The target was an NTP transferase domain-containing protein from Micrococcales, and the sequence used may represent just one domain of it. Its site combined a short helical stretch with the loops on either side, offering an exposed arginine, a tryptophan and several small residues that leave the backbone accessible. The binder was an 87-residue minibinder that approached this surface with its β-strands and loops.

Target sequence: MPAAEPGPGLAAVLLAGGAGSRLGGADKALLRRDGRSLLRHWTEALAERGIGGVVVGPENLGALLPAEGFSLTREDPPLAGPAAGVCAGVRALVEEAPVAGQQRTDDGAVLLLSVDTVEPAPLLDWLIDWLPALRTEQNPSGEEAIVPRDAEGRFQMLCSMISTDWLSARVQQLSPGEENGQSLRWLLAGARTAHPVLPAGLNRDVDTPEDAAELGVELAD

Starting binder sequence: LDRVRLPVAGRIYTVDYYVGPELAFGSFRAPSGRVIEPLFDDGEITEVYLPAEDDEQVDFEELTPEEQEVAERIAAVIRAVLEEQRR

All structures and changes in binding described here were computed, and none was checked by experiment.

In the starting model, the target's R185 formed salt bridges with binder E37 and D55, while binder L23, F25, L39 and Y49 lay against it. Binder F25 also reached target W186 and A189, and binder Y18 covered target A189 and G190. The target loop from N180 to S183 met binder S27, R29, V35, E37, P51 and A52. Each mutant was made from the reference, meaning the best design up to that point, and compared with it. Mutations always refer to binder residues.

L1R+E22D made the modelled interaction stronger. At the binder's N-terminus, leucine had rested on target W186, whereas arginine lay along target R170 and A189, despite sharing a positive charge with R170. In a binder loop, shortening E22 to aspartate exchanged a salt bridge with target R149 for contact with target H195. The new contacts may have outweighed the less favorable electrostatics, but neither mutation was tried alone, so the credit could not be divided. Both were carried forward in the new reference.

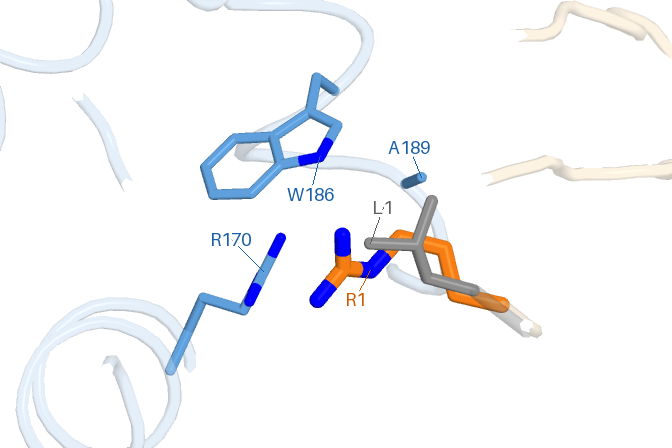
L1R is shown with target R170, W186 and A189, with the old side chain in gray, the new one in orange and target residues in blue. In every panel, a dashed line is a polar contact in that particular model; a bond that most other predictions lack is treated as absent in the text.

F60P left predicted binding essentially unchanged. Neither phenylalanine nor proline at this loop position made lasting contact with the target, and the loop apparently accepted the more restricted backbone of proline. The reference kept F60.

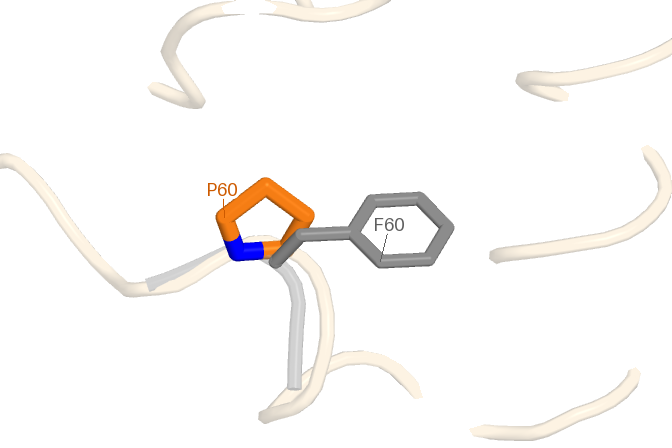
F60P is shown close up, with no target residue near enough to be drawn.

E37Q was predicted to impair binding severely. From the fourth strand, glutamate had hydrogen-bonded to target S183 and formed a salt bridge with target R185. Glutamine hydrogen-bonded to both, but could offer the arginine no opposite charge. The binder also moved, losing the salt bridge from its R3 to target E178 and the hydrogen bond from its D16 to target W186. New contacts, including a salt bridge from binder E47 to target R149, did not compensate. Since the two side chains are nearly the same shape, the charge was probably what mattered.

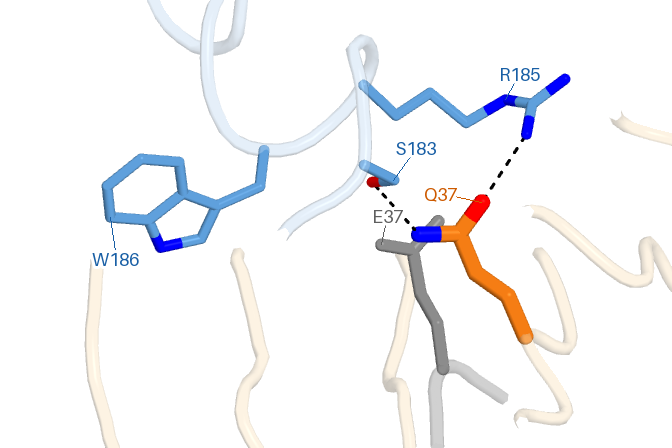
E37Q is shown with target S183, R185 and W186.

P51Y was far less likely to bind, by the model. The loop proline had fitted against target Q182 and S183, and with tyrosine there the binder could no longer be placed reliably on the target. A large aromatic ring plausibly had no room so close to the target's main chain, although there were no dependable new contacts to confirm this.

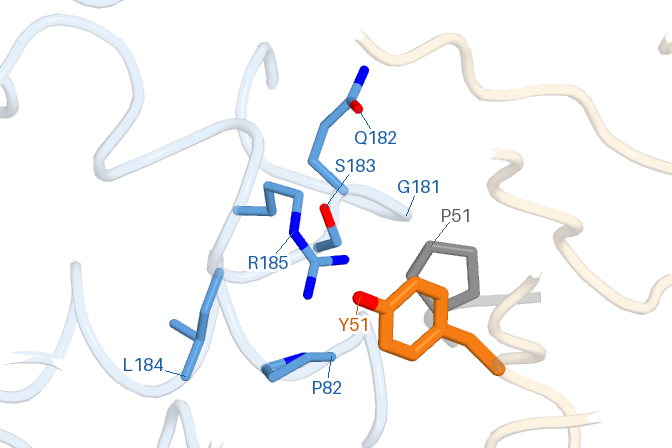
P51Y is shown among target P82 and G181 through R185.

With D55Y, the modelled interaction became much weaker. Aspartate on the sixth strand had supplied the other salt bridge to target R185, and the mutant yielded no trustworthy arrangement of the complex. Tyrosine both removed the charge and added bulk, so this mutant alone could not distinguish the two effects.

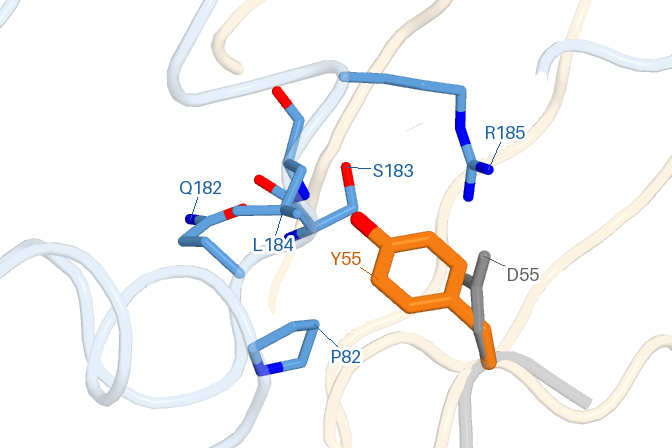
D55Y, laid onto the earlier design's pose, is shown with target P82 and Q182 through R185.

L39S made little difference to predicted binding. Leucine on the fourth strand had leaned on target R185, while the smaller serine lost steady touch with the target. Binder L23 also came away from R185 and binder R1 from target A189, while binder D22 gained a hydrogen bond to target H195. Evidently not every nonpolar contact around the arginine was needed. With nothing gained overall, the reference stayed as it was.

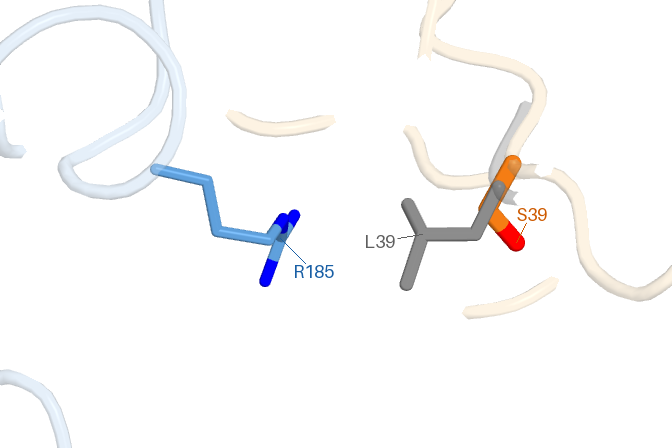
L39S is shown beside target R185.

E37L+Y49R sharply reduced the likelihood of binding in the model, and no credible complex emerged. Leucine could reproduce neither the hydrogen bond of E37 to target S183 nor its salt bridge to target R185. On the fifth strand, arginine put a positive charge where tyrosine had lain against that same R185. Given E37Q, losing the acid could have been enough, though the share due to Y49R was unresolved.

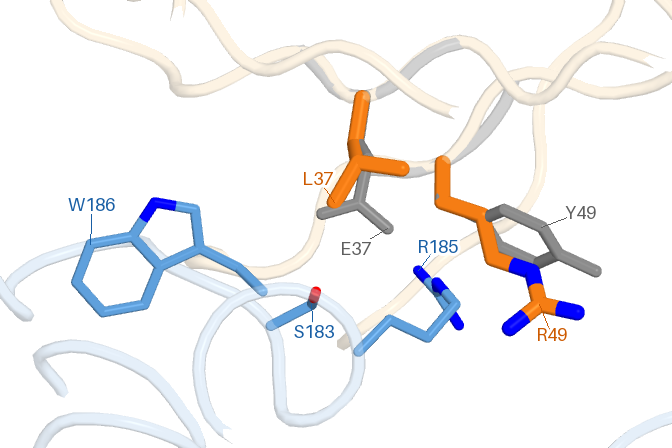
E37L+Y49R, laid onto the earlier design's pose, is shown with target S183, R185 and W186.

F25W weakened the modelled interaction greatly. Tryptophan on the third strand touched the same target residues as phenylalanine had, namely R185, W186 and A189, so its own contacts did not explain the loss. Elsewhere, binder D22 gained a salt bridge to target R149 and binder Y18 lost its contact with target G190. One possibility is that the larger ring fitted this spot poorly and disturbed the tyrosine.

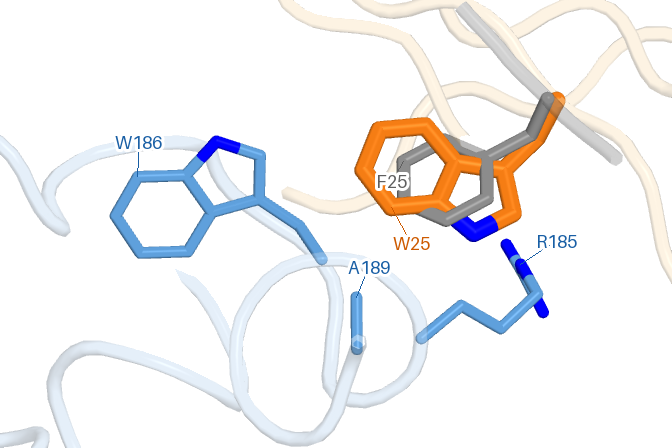
F25W is shown with target R185, W186 and A189.

Y49K had no clear effect on predicted binding and was not kept. Where tyrosine had rested against target R185, lysine only grazed it, and binder V35 picked up a contact with target Q182. The aromatic ring therefore seemed dispensable, and a flexible positive side chain tolerable. That pointed toward E37L as the likelier problem in E37L+Y49R, although lysine is not an exact stand-in for arginine.

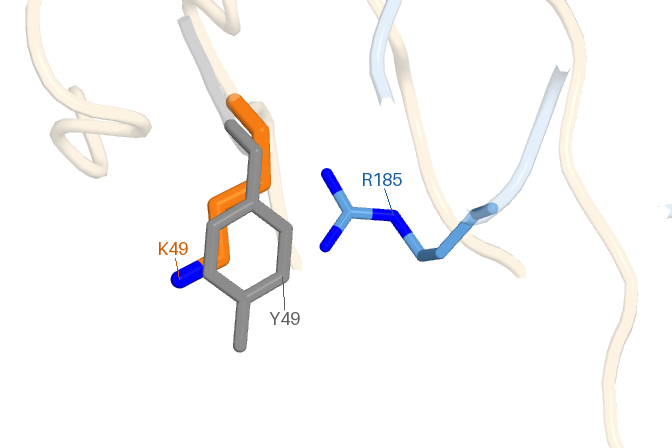
Y49K is shown beside target R185.

Y18N was predicted to impair binding heavily. Tyrosine on the second strand had spanned target A189 and G190, but asparagine reached only A189. The binder settled differently, with its D16 hydrogen-bonding to target Q182 instead of W186 and its R3 parting from target E178. Alanine and glycine leave a shallow surface that suits a flat ring, and a short polar amide probably covered too little of it.

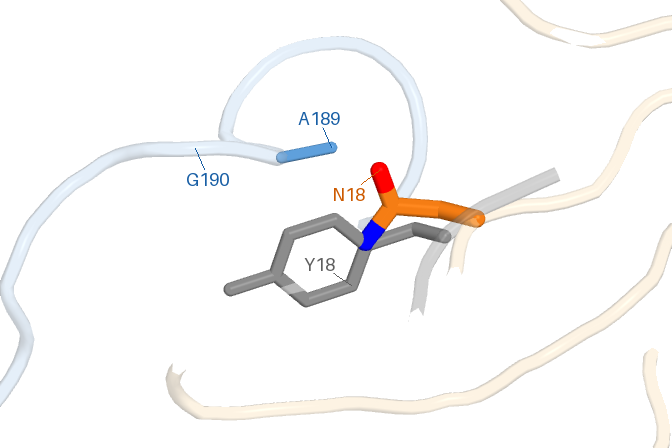
Y18N is shown with target A189 and G190.

P51A made the modelled interaction weaker. Alanine preserved the contact with target S183 but lost the one proline had made with target Q182, and it would also have left the binder loop more flexible. Together with the heavier penalty for tyrosine, this suggested a close-fitting position where proline had a suitable size and shape.

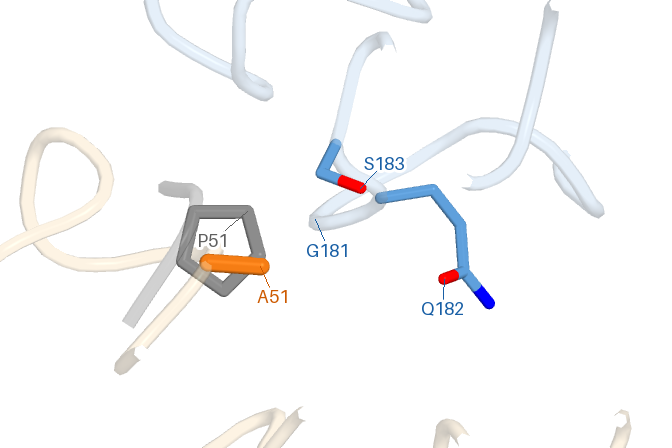
P51A is shown with target G181, Q182 and S183.

D55S left the binder much less likely to bind, by the model. Serine gave up the salt bridge to target R185 and found no persistent partner, and an added contact between binder V35 and target Q182 did not make up for it. Because small serine and bulky tyrosine both fared so poorly here, the missing negative charge was the simplest common explanation.

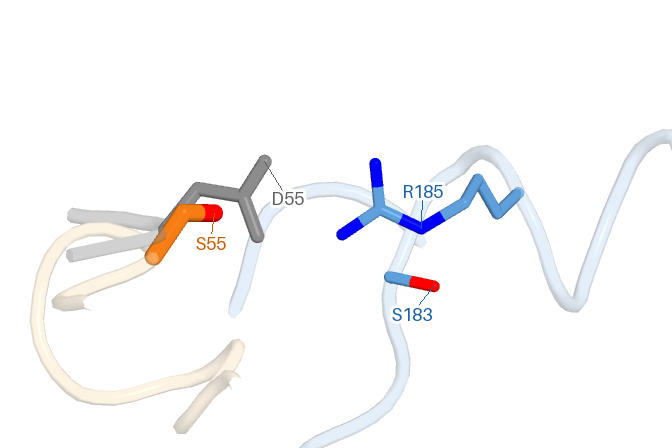
D55S is shown with target S183 and R185.

V35E+D54N was predicted to impair binding. Valine on the fourth strand had sat against target G181, which glutamate scarcely reached. In the loop, D54 had formed a salt bridge with target R22 while lying near the similarly charged target D207. Asparagine removed both the attraction and the repulsion, and only brushed target D116 and D207. The binder also slid out of its previous position, losing its links to target E178 and W186 through R3 and D16. Either mutation could have been responsible.

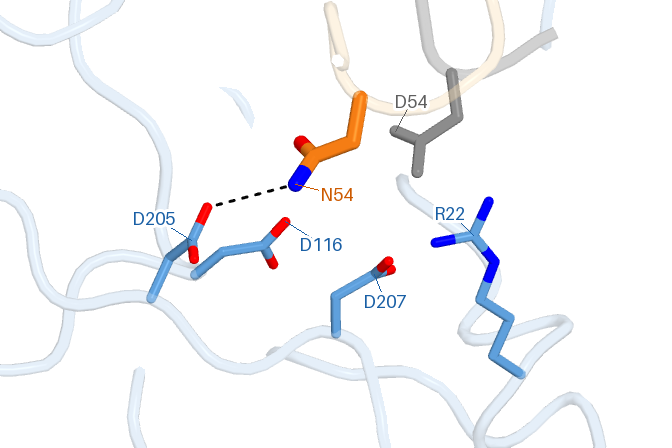
D54N is shown with target R22, D116, D205 and D207.

The modelled interaction also weakened with D22K+F25L. Lysine kept the contact that aspartate had made with target H195, despite the reversed charge. Leucine still touched target R185 but, unlike phenylalanine, missed W186 and A189, and binder L23 lost its hold on R185. The reduced coverage at position 25 was a plausible cause, and with F25W it suggested a narrow size preference, but a cost from the lysine could not be excluded.

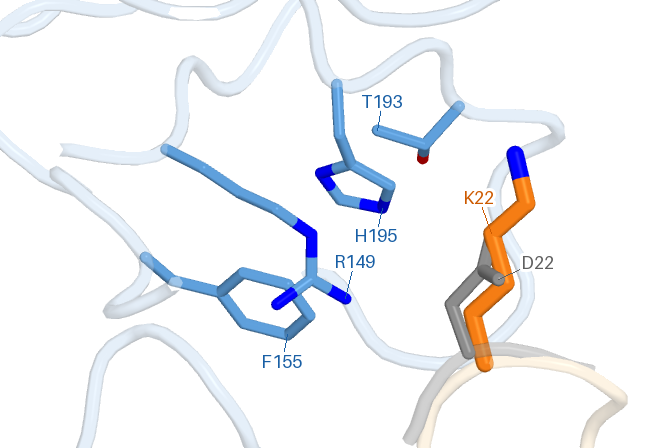
D22K is shown with target R149, F155, T193 and H195.

A52H+D55E was less likely to bind, by the model. The loop alanine had touched only target G181, whereas histidine also reached target G81 and P82 and hydrogen-bonded to the G181 backbone. Glutamate retained the salt bridge to target R185 and added contact with target M157. However, the binder was displaced, and its R3 and D16 again let go of target E178 and W186. The larger side chains may have gained local contacts at the expense of the overall fit. The penalty was milder than for D55S or D55Y, consistent with the value of an acid at position 55.

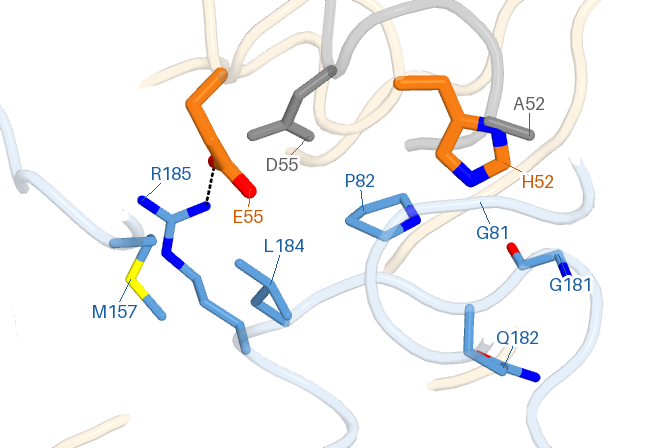
A52H+D55E is shown with target G81, P82, M157, G181 and R185.

L39E lowered the predicted strength of binding. Glutamate lost the contact leucine had made with target R185 and formed no salt bridge in return, although binder V35 gained contact with target Q182. Serine had lost the same contact without penalty, so the added charge was the more likely cause. An unpaired acid on the same strand face as binder E37 may have been unfavorable.

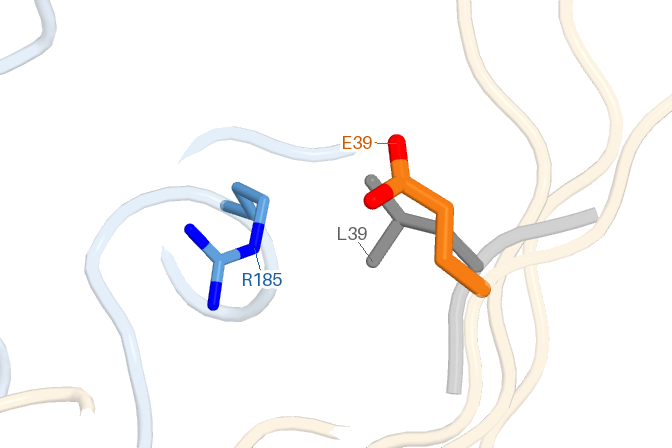
L39E is shown beside target R185.

E72L was predicted to improve binding and joined the reference. This position lay in the binder's helix, where neither glutamate nor leucine made sustained contact with the target, so direct contacts did not account for the gain. Leucine may have stabilized the helix or its packing within the binder, but that remained a conjecture.

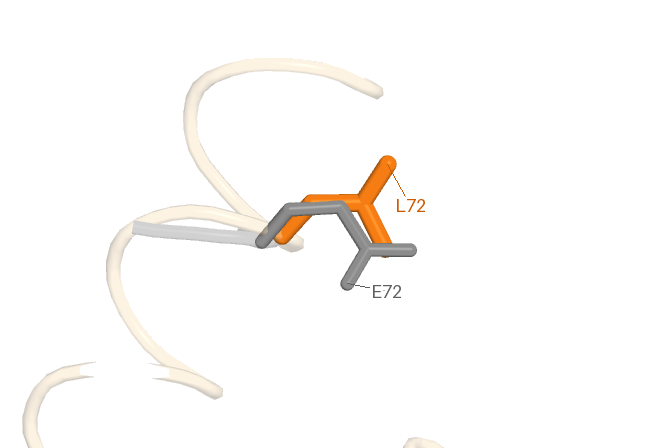
E72L is shown close up, with no target residue near enough to be drawn.

Y18L made the modelled interaction much weaker. Leucine kept the contact with target A189 but fell short of G190, and binder R1 lost a hydrogen bond that it made to the A189 backbone in the reference. Polar asparagine and nonpolar leucine had thus both lost G190 and both fared badly, which suggested that the reach and flat shape of tyrosine mattered more than hydrophobicity alone.

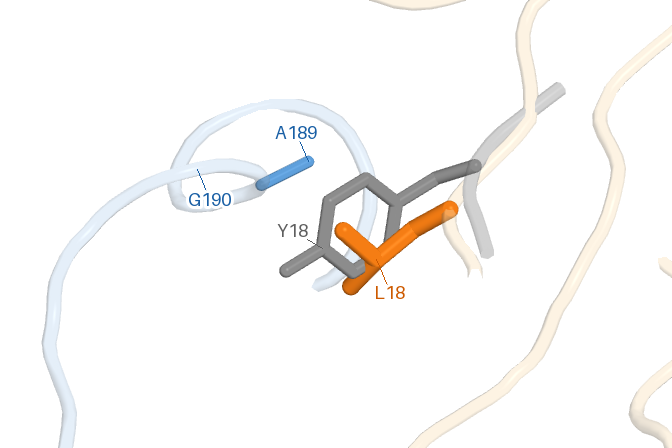
Y18L is shown with target A189 and G190.

The best design overall carried L1R+E22D+E72L. It was far more likely to bind than the starting design, by the model, and its interface was predicted with confidence.

Final binder sequence: RDRVRLPVAGRIYTVDYYVGPDLAFGSFRAPSGRVIEPLFDDGEITEVYLPAEDDEQVDFEELTPEEQEVALRIAAVIRAVLEEQRR

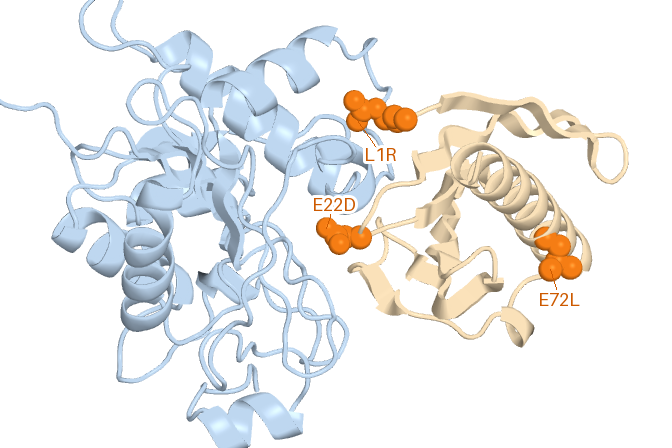
The final complex is shown with the target in pale blue, the binder in pale orange and the side chains that differ from the start as orange spheres.

For this target, the predictions favored acids at binder positions 37 and 55, both paired with target R185. They also favored tyrosine at 18 across target A189 and G190, phenylalanine at 25 against target R185, W186 and A189, and a compact proline at 51 against target Q182 and S183. Arginine at 1 with aspartate at 22 helped as a pair, and leucine at 72 helped from outside the interface. Positions 39, 49 and 60 each tolerated a substitution, although an acid at 39 was unfavorable. The changes to avoid were neutralizing either partner of R185, shrinking residue 18, and enlarging or trimming residues 25 and 51. Extra contacts did not rescue mutants that moved the binder and broke the links from its R3 and D16 to target E178 and W186.